# Side-chain changes in a minibinder for a DUF4913 protein

## The starting design

The starting design is a 77-residue minibinder with three helices, modelled against a DUF4913 domain-containing protein from Nocardiopsaceae.

Starting binder: SREGLREFLRELMIEMADYFKNLKEKYGVSYLIMKDALRRMKKEFFNIFFEGRPELEDIAEDIEELFLEKSDEILNN

Target: MTSIDERLASDDALTKRVAHLQNAMHKLGADVIRLQTQLTELAAAPAEEKEEPGDAPAPFIFNMSREDYKAELAALVKWVDDFLVPVYIGEDADWCPAWWEHHEAVGRLHALRLAYAELADTASAGASGPARWHRDHLDPALDRLRSEQGPFARCLGGAGHVERRRPEPAADRPLTR

The two are predicted to dock like this:
């Protein structure tokens, strides 16, 4: 191959590489729009909340009715997006952008939020409550979710969100769409 | 030329970054979704232009620095 062939191949190859990049960019942009639309629909769940008695703990999300599940998931998504991610998920965090489709993540993050409500209020949990939340709940939850054995492991391999294969029960579980 | 390629790839990276910045502004894209998109886009860019081309390593380092700068701007606004 001569310098002329290298120049022609370089010009043609550059054009093909740019076209490849533009196609990849637009496909990824479509994914971004689709995921954001799903997230926005979750956050727009009905605002009507039933107040619980002050001394009764909130139920775990998987013990809720289908409608209560959807409202609770919307609140969880807001808490994760507005607080947990900005404060605790760094630039190199391994985190699935469609995390709400992983039922393990929903369960673990909801339990984390319930523990936060209990322990972050120093008036009720004492001055050490926040430290216990970090040590006992936050650190293990993030370690599990972001681990190679966790629910996000296959999502971070470059192709985006991949649902984890799970045994399919015949029961009607309260799942998001 | 080599410096021509460097400037071309810098401009292409800036155009790519502007595309995602506009998506974030138009759709109110969440931090997590945007961060994952930028990570995937960086991987695509580098695979397309630099894989198997170690002679371009200095350009790739320049482009990576630019990407990190643009990514921070997008994610922190």

The binder's first two helices lie along a target helix, with binder F8, L12, M16, F20, L23, M41, I48 and F49 covering a largely nonpolar strip from target L14 to I33. The start of binder helix 2 reaches a second region around target V85, E91, W95 and P97, and binder R40 forms a salt bridge with target D31.

Nothing here is measured: the structures are predicted, and every effect on binding is a computational judgement of the modelled interface. Each step alters the baseline, the best design up to that point.

## Step 1: I63T

Binder I63, in helix 3, has no lasting contact with the target. I63T likely leaves complex formation unaffected, according to the prediction, and the baseline stands. Threonine makes no contact either, which probably explains the tolerance.

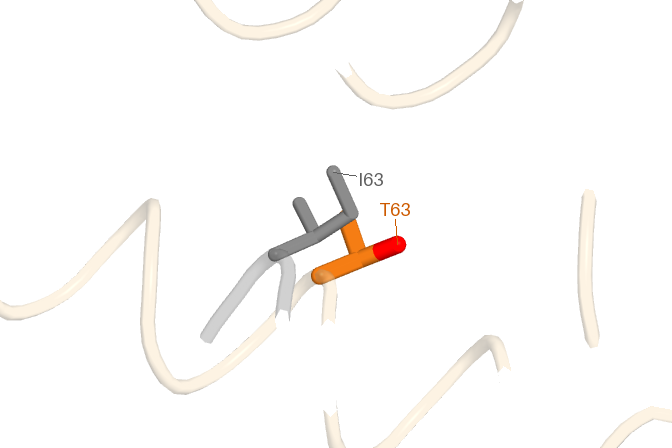
I63T, with no target residue near enough to draw; close-ups show the old side chain in gray, the new one in orange and target residues in blue. Each close-up shows one of several predicted models, with close polar atoms joined by dashes; the discussion ignores those that don't recur across predictions.

## Step 2: D72K

Binder D72, in helix 3, sits near the like-charged target E91. In simulations of the complex, the D72K variant is predicted to bind about as favorably as the baseline and is not kept. The lysine finds no steady partner, and the repulsion it removes seems to cost little.

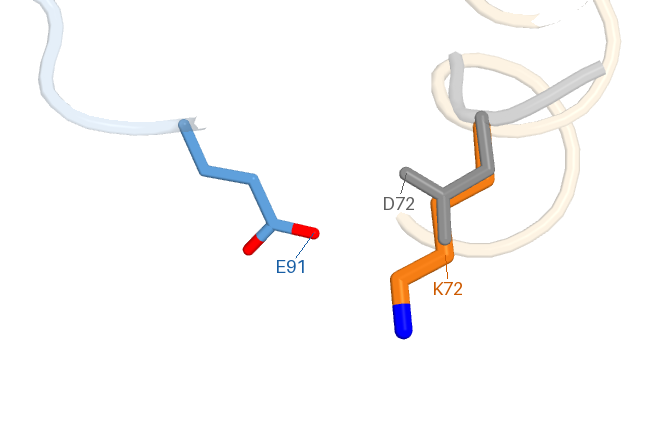
D72K beside target E91.

## Step 3: R53E

Binder R53 lies in a loop, close to another positive residue, target R17. If R53E is introduced, the predicted verdict for binding is essentially no change, so R53 stays. The glutamate forms a salt bridge with target R17, but binder I48 loses its backbone hydrogen bond to that residue and binder L32 leaves target V85. Gain and losses may cancel.

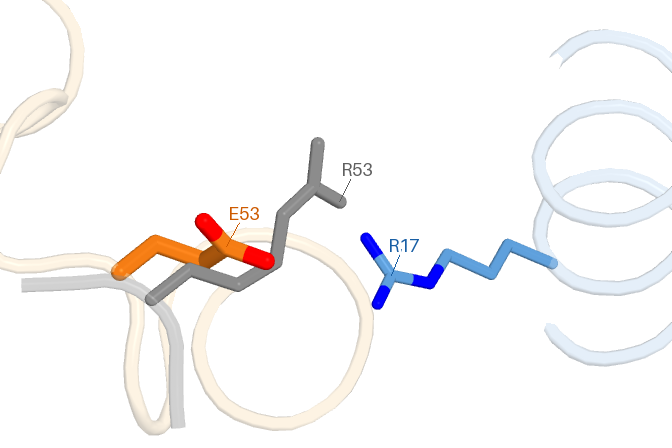
R53E beside target R17.

## Step 4: Y19W+V29Y+R40Y

Binder Y19, in helix 1, rests on target M25, H26 and G29, and the binder's loop residue V29 touches target V32. Binder R40, in helix 2, pairs with target D31, contacts L28 and G160, and hydrogen-bonds to the A159 backbone. Y19W+V29Y+R40Y is predicted to strongly disfavor complex formation and is dropped. The binder cannot be placed reliably. Added bulk or the lost arginine could be responsible, but the changes cannot be separated.

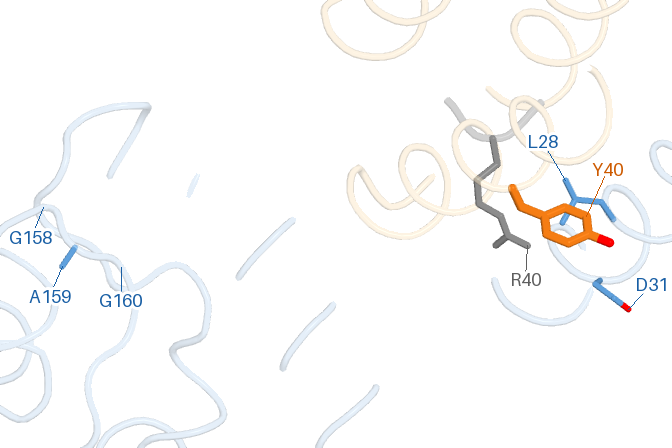
R40Y with target L28, D31 and G158 to G160.

## Step 5: F20N+V29Y+R40H

Binder F20, in helix 1, covers target M25 and L28, while binder V29 meets target V32 and binder R40 bridges to target D31. In simulations, the F20N+V29Y+R40H variant shows far less favorable computed binding than the baseline and is discarded. Its position on the target is again uncertain. Asparagine is a poor chemical match for a nonpolar patch, but this set also shares V29Y and the loss of R40 with step 4, so the cause remains open.

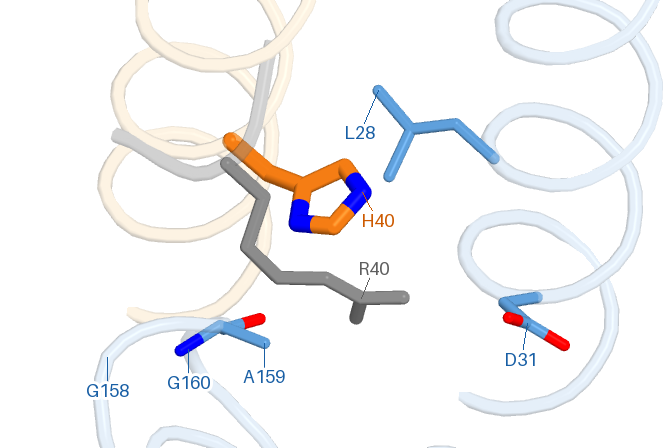
R40H with target L28, D31 and G158 to G160.

## Step 6: I33Q+A37E+R53Q

In binder helix 2, I33 lies against target V32, L35, Q36 and L39, and A37 faces target L28. Binder R53 neighbors target R17. With I33Q+A37E+R53Q, the computed verdict is severe impairment, and the baseline is retained. No dependable binding arrangement emerges. A charge pressed against the target's leucine by A37E is a plausible cause, though it is not tested alone.

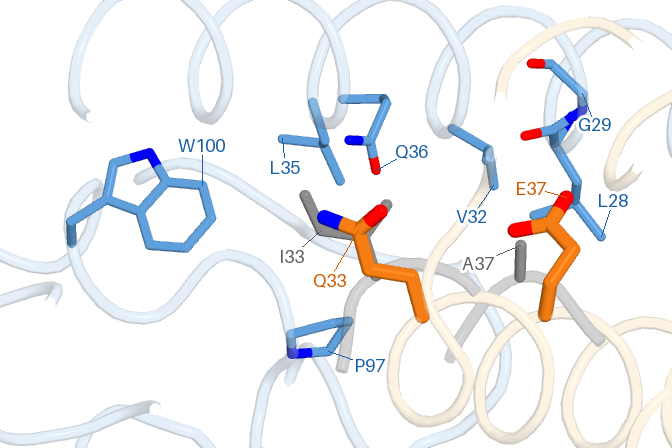
I33Q and A37E near target L28, V32, L35, Q36 and P97.

## Step 7: D36M

Binder D36, in helix 2, touches target P97. D36M is predicted to favor complex formation and becomes the baseline. Methionine keeps the proline contact, and binder R39 gains a salt bridge with target D94, although binder R40 loses its bridge to target D31 in this model. A flexible, nonpolar side chain probably suits the proline ring better than a carboxylate, which is costly to shield from water.

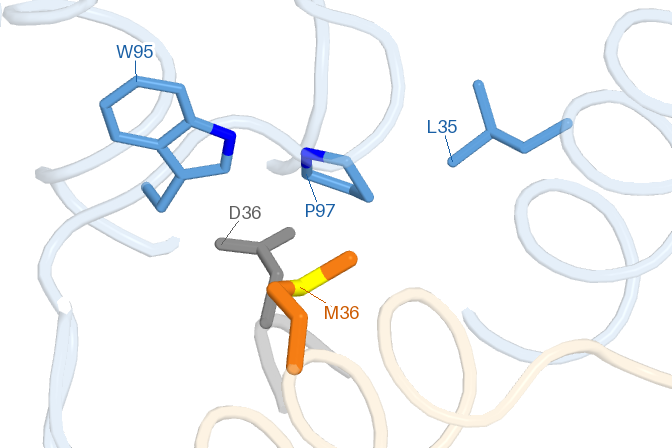
D36M with target L35, W95 and P97.

## Step 8: M16Q

Binder M16, in helix 1, contacts target M25. The simulated M16Q variant is expected to bind about as favorably as the baseline and is not adopted. Glutamine reaches both target L21 and M25, while binder Y19, A37 and M41 give up some nearby packing. Its similar length may let it stand in for methionine despite the polar tip.

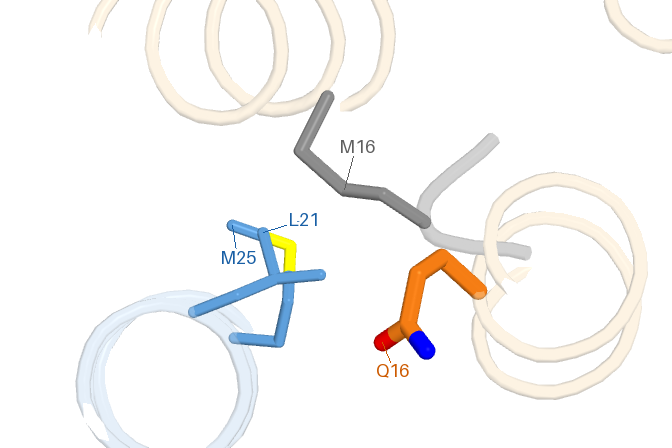
M16Q with target L21 and M25.

## Step 9: Y19H

Binder Y19 spans target M25, H26 and G29. If Y19H is introduced, the expected verdict for binding is little or no change, and tyrosine remains. Histidine holds no steady contact, while binder M16 picks up target L21 and binder E44 picks up target M25. The tyrosine's contacts therefore appear dispensable or easily compensated.

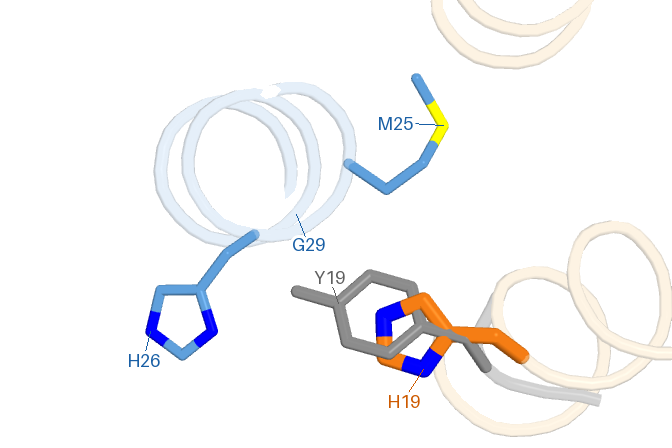
Y19H with target M25, H26 and G29.

## Step 10: L32A+I33Q+S71R

Binder L32, early in helix 2, touches target V85 and W95, and binder I33 sits against target V32, L35, Q36 and L39. Binder S71, in helix 3, has no steady partner. L32A+I33Q+S71R likely favors complex formation in the model, and all three changes are carried forward.

Binder A32 now fits against target D81 and V85, binder Q33 hydrogen-bonds to the backbone of target P97, and binder R71 forms a salt bridge with target E91. Binder S30 also gains a hydrogen bond to target D81, and binder Y31 reaches target P86. The smaller alanine may let this end of the helix settle closer, but the credit belongs to the set. Evidently I33Q can be accommodated, despite its presence in step 6.

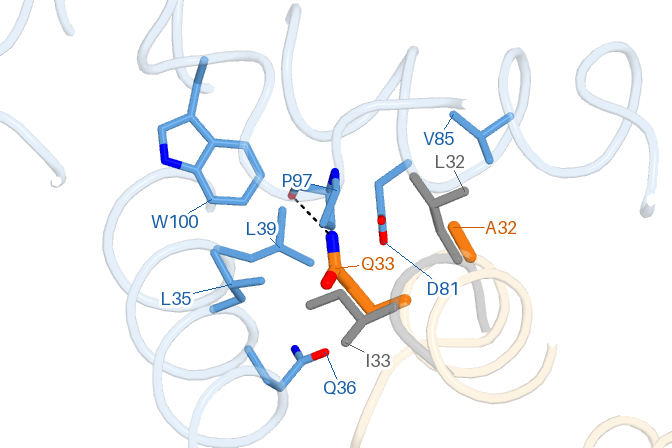
I33Q and L32A near target L35, Q36, D81, V85 and P97.

## Step 11: A37L

Binder A37 now only grazes target L28 and V32. In simulations, the A37L variant is predicted to bind far less favorably than the baseline and is set aside. Leucine does engage both residues, but binder F20 leaves target L28, and binder S30 loses its hydrogen bonds with target Q36 and D81. The larger side chain probably acts as a wedge, displacing contacts worth more than those it adds.

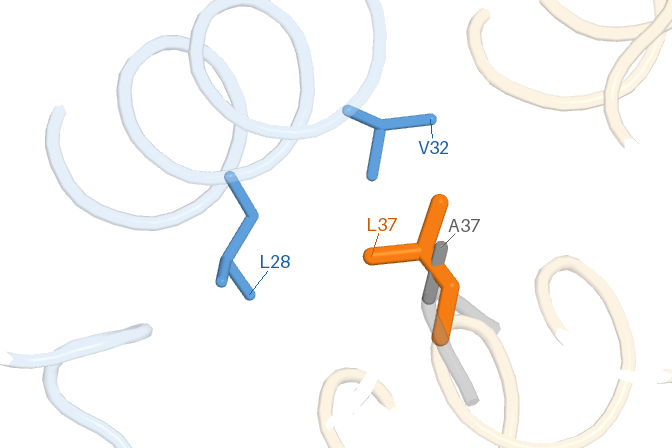
A37L with target L28 and V32.

## Step 12: L23V+S30R+A32G

Binder L23, in helix 1, contacts target G29 and I33. Binder S30, in the loop before helix 2, bonds to target D81 and makes a backbone hydrogen bond with target Q36, while binder A32 meets target D81 and V85. For L23V+S30R+A32G, the predicted verdict is major impairment, so the baseline holds.

The arginine keeps the Q36 bond and pairs with target D82 in place of D81. Valine and glycine make only glancing contact, and binder M36 loses target P97. Thinner packing, the missing serine and glycine's low helix propensity could all contribute.

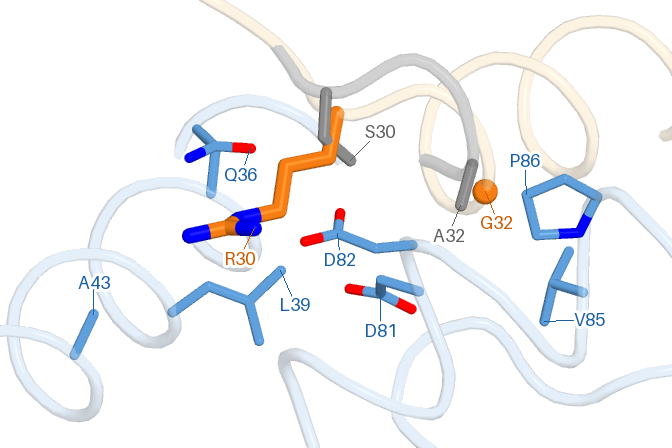
S30R and A32G near target Q36, D81, D82 and V85.

## Step 13: I14E+V29I+Q33I

Binder I14, in helix 1, makes no steady target contact. Binder V29 touches target V32 and Q36, and binder Q33 bonds to the target P97 backbone. I14E+V29I+Q33I is predicted to disfavor complex formation and is not kept. Binder E14 stays clear of the target, and I29 keeps the valine's partners. The restored binder I33 lies against target V32 and L35, but the P97 bond is gone, as is the bond from binder S30 to target D81. These polar losses may explain the decline, though no single change is isolated.

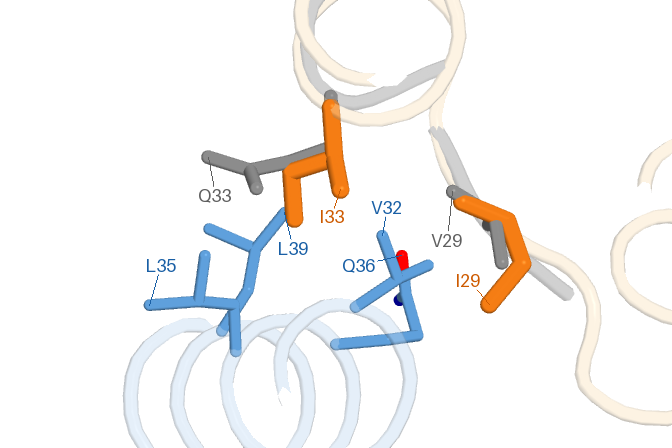
Q33I and V29I with target V32, L35, Q36 and L39, the old binder overlaid on the new pose.

## Step 14: S30N

Binder S30 hydrogen-bonds with target D81 and Q36. The simulated S30N variant is expected to bind much less favorably than the baseline, and serine stays. Asparagine preserves the backbone bond with target Q36 but loses D81. This single change suggests that the short hydroxyl has a reach and geometry that the longer amide cannot reproduce.

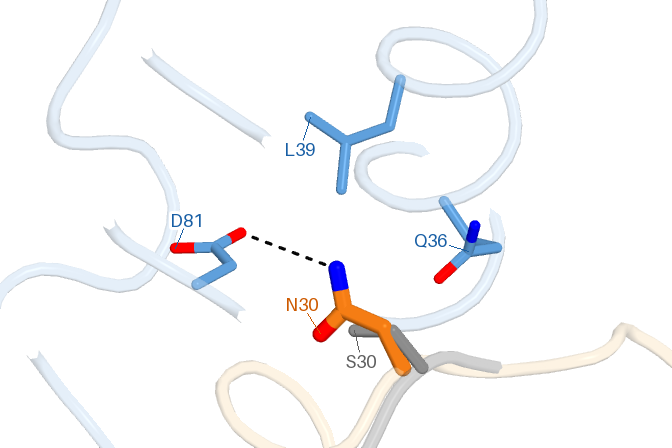
S30N with target Q36, L39 and D81.

## Step 15: R40F

In the current baseline, binder R40 again pairs with target D31 and lies along target L28, A159 and G160. If R40F is introduced, the computed verdict is a large impairment, and the change is rejected. Phenylalanine contacts target L28, P97 and G160 but cannot form the salt bridge, and binder S30 loses its bonds with target Q36 and D81. The site seems to suit a slender, flexible chain with a charged tip better than a rigid ring, consistent with steps 4 and 5.

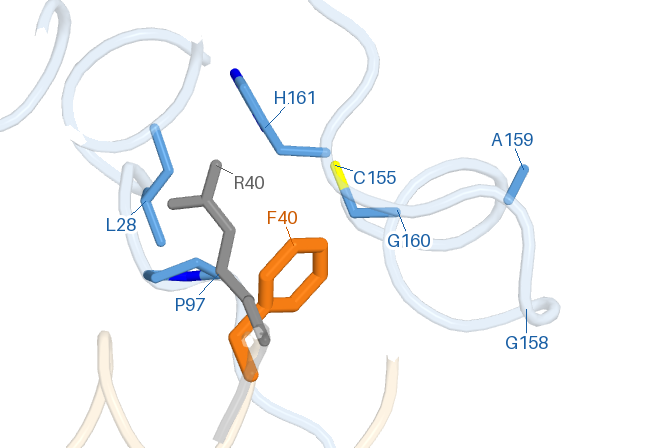
R40F with target L28, P97 and G158 to H161.

## Step 16: A32Y

Binder A32 sits against target D81 and V85. A32Y likely disfavors complex formation, by prediction, so alanine is retained. Tyrosine touches target V85 and W95, as the original leucine does. As with leucine, binder S30 lacks its bond to target D81 and binder Y31 misses target P86. Bulk here probably holds the neighboring residues away from the target.

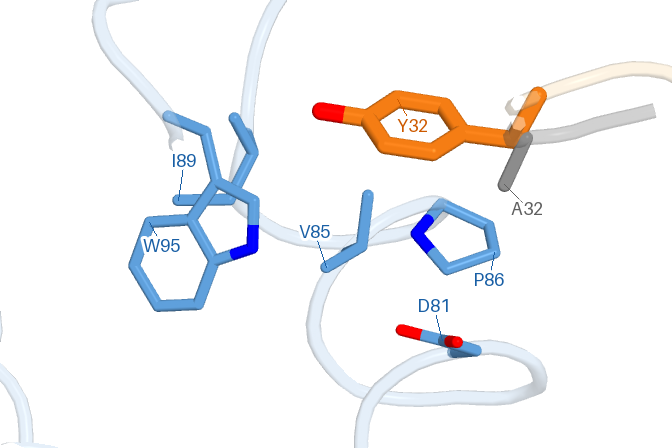
A32Y with target D81, V85, P86, I89 and W95.

## Step 17: K35T

Binder K35, in helix 2, now hydrogen-bonds to the backbone of target I89. In simulations, the K35T variant is predicted to bind more favorably than the baseline and replaces it. Threonine gives up that bond and rests against target E91, while binder K43 gains a hydrogen bond to the target G157 backbone. A shorter side chain may fit more easily beside the target loop, though the contacts do not fully explain the gain.

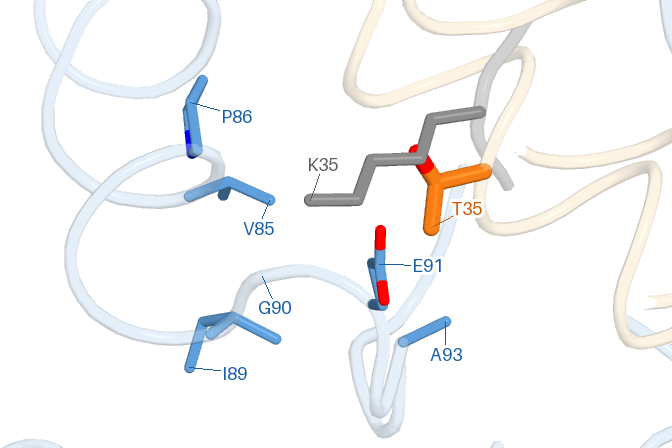
K35T near target I89, G90, E91 and A93.

## Step 18: E15W+M36Q+I48Y

Binder E15, in helix 1, brushes target I4, and binder M36 lies on target W95 and P97. Binder I48, in helix 2, contacts target R17, H20 and L21 and makes a backbone hydrogen bond with R17. With E15W+M36Q+I48Y, the predicted verdict is severe impairment, and the baseline is unchanged.

The tryptophan reaches target Q22 and M25, the glutamine bonds to the target A93 and W95 backbone but leaves P97, and the tyrosine loses target R17. Binder M41 and E44 also lose target M25. The new rings may disturb the helix packing, and the polar glutamine may undo the benefit of methionine, but their shares are unknown.

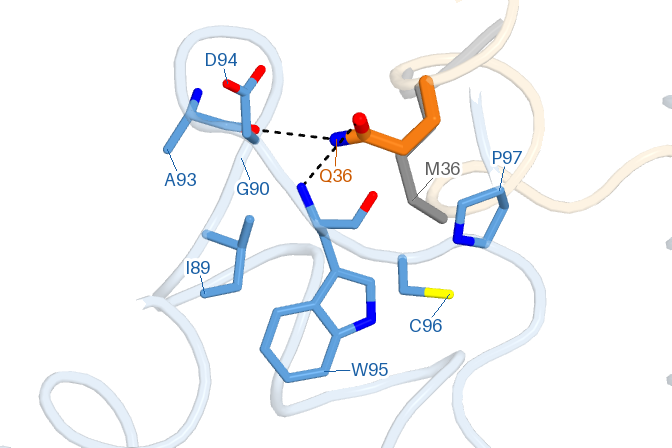
M36Q near target A93, W95 and P97.

## The resulting design

The best design overall comes from step 17 and carries L32A+I33Q+K35T+D36M+S71R. It is predicted to bind far more favorably than the starting design, with a confidently modelled interface.

Final binder: SREGLREFLRELMIEMADYFKNLKEKYGVSYAQMTMALRRMKKEFFNIFFEGRPELEDIAEDIEELFLEKRDEILNN

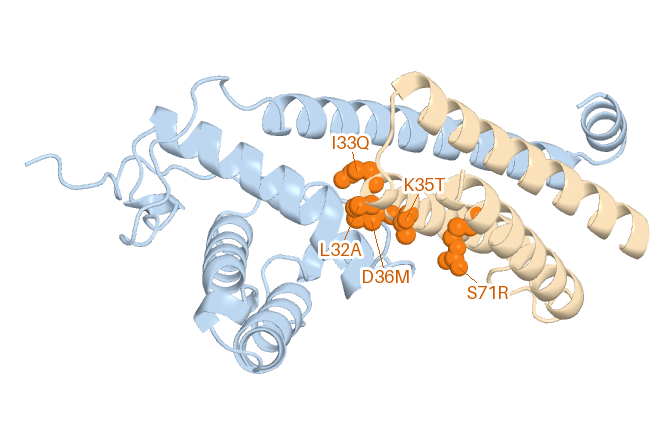
The final complex, with the target in pale blue, the binder in pale orange and side chains that differ from the start as orange spheres.

## What the target wants from a binder

The predictions favor a nonpolar face along the target helix from L14 to I33, supplied by binder F8, L12, F20, L23, M41, F45, I48 and F49, although none of these is tested alone. Binder positions 16 and 19 tolerate the polar replacements tried.

The clearest preferences lie in and just before binder helix 2. The models favor serine at 30 for target D81, alanine at 32 and 37 where room appears limited, threonine over lysine at 35, methionine at 36 against target W95 and P97, and arginine at 40 beside target L28 and D31. Binder Q33, bonded to the target P97 backbone, and binder R71, paired with target E91, are supported only as parts of a set.

The predictions argue against bulk at binder positions 32 and 37, longer side chains at 30 and aromatic rings at 40, even when these create new contacts. Reversing the charge at binder position 53 or 72 brings no predicted benefit.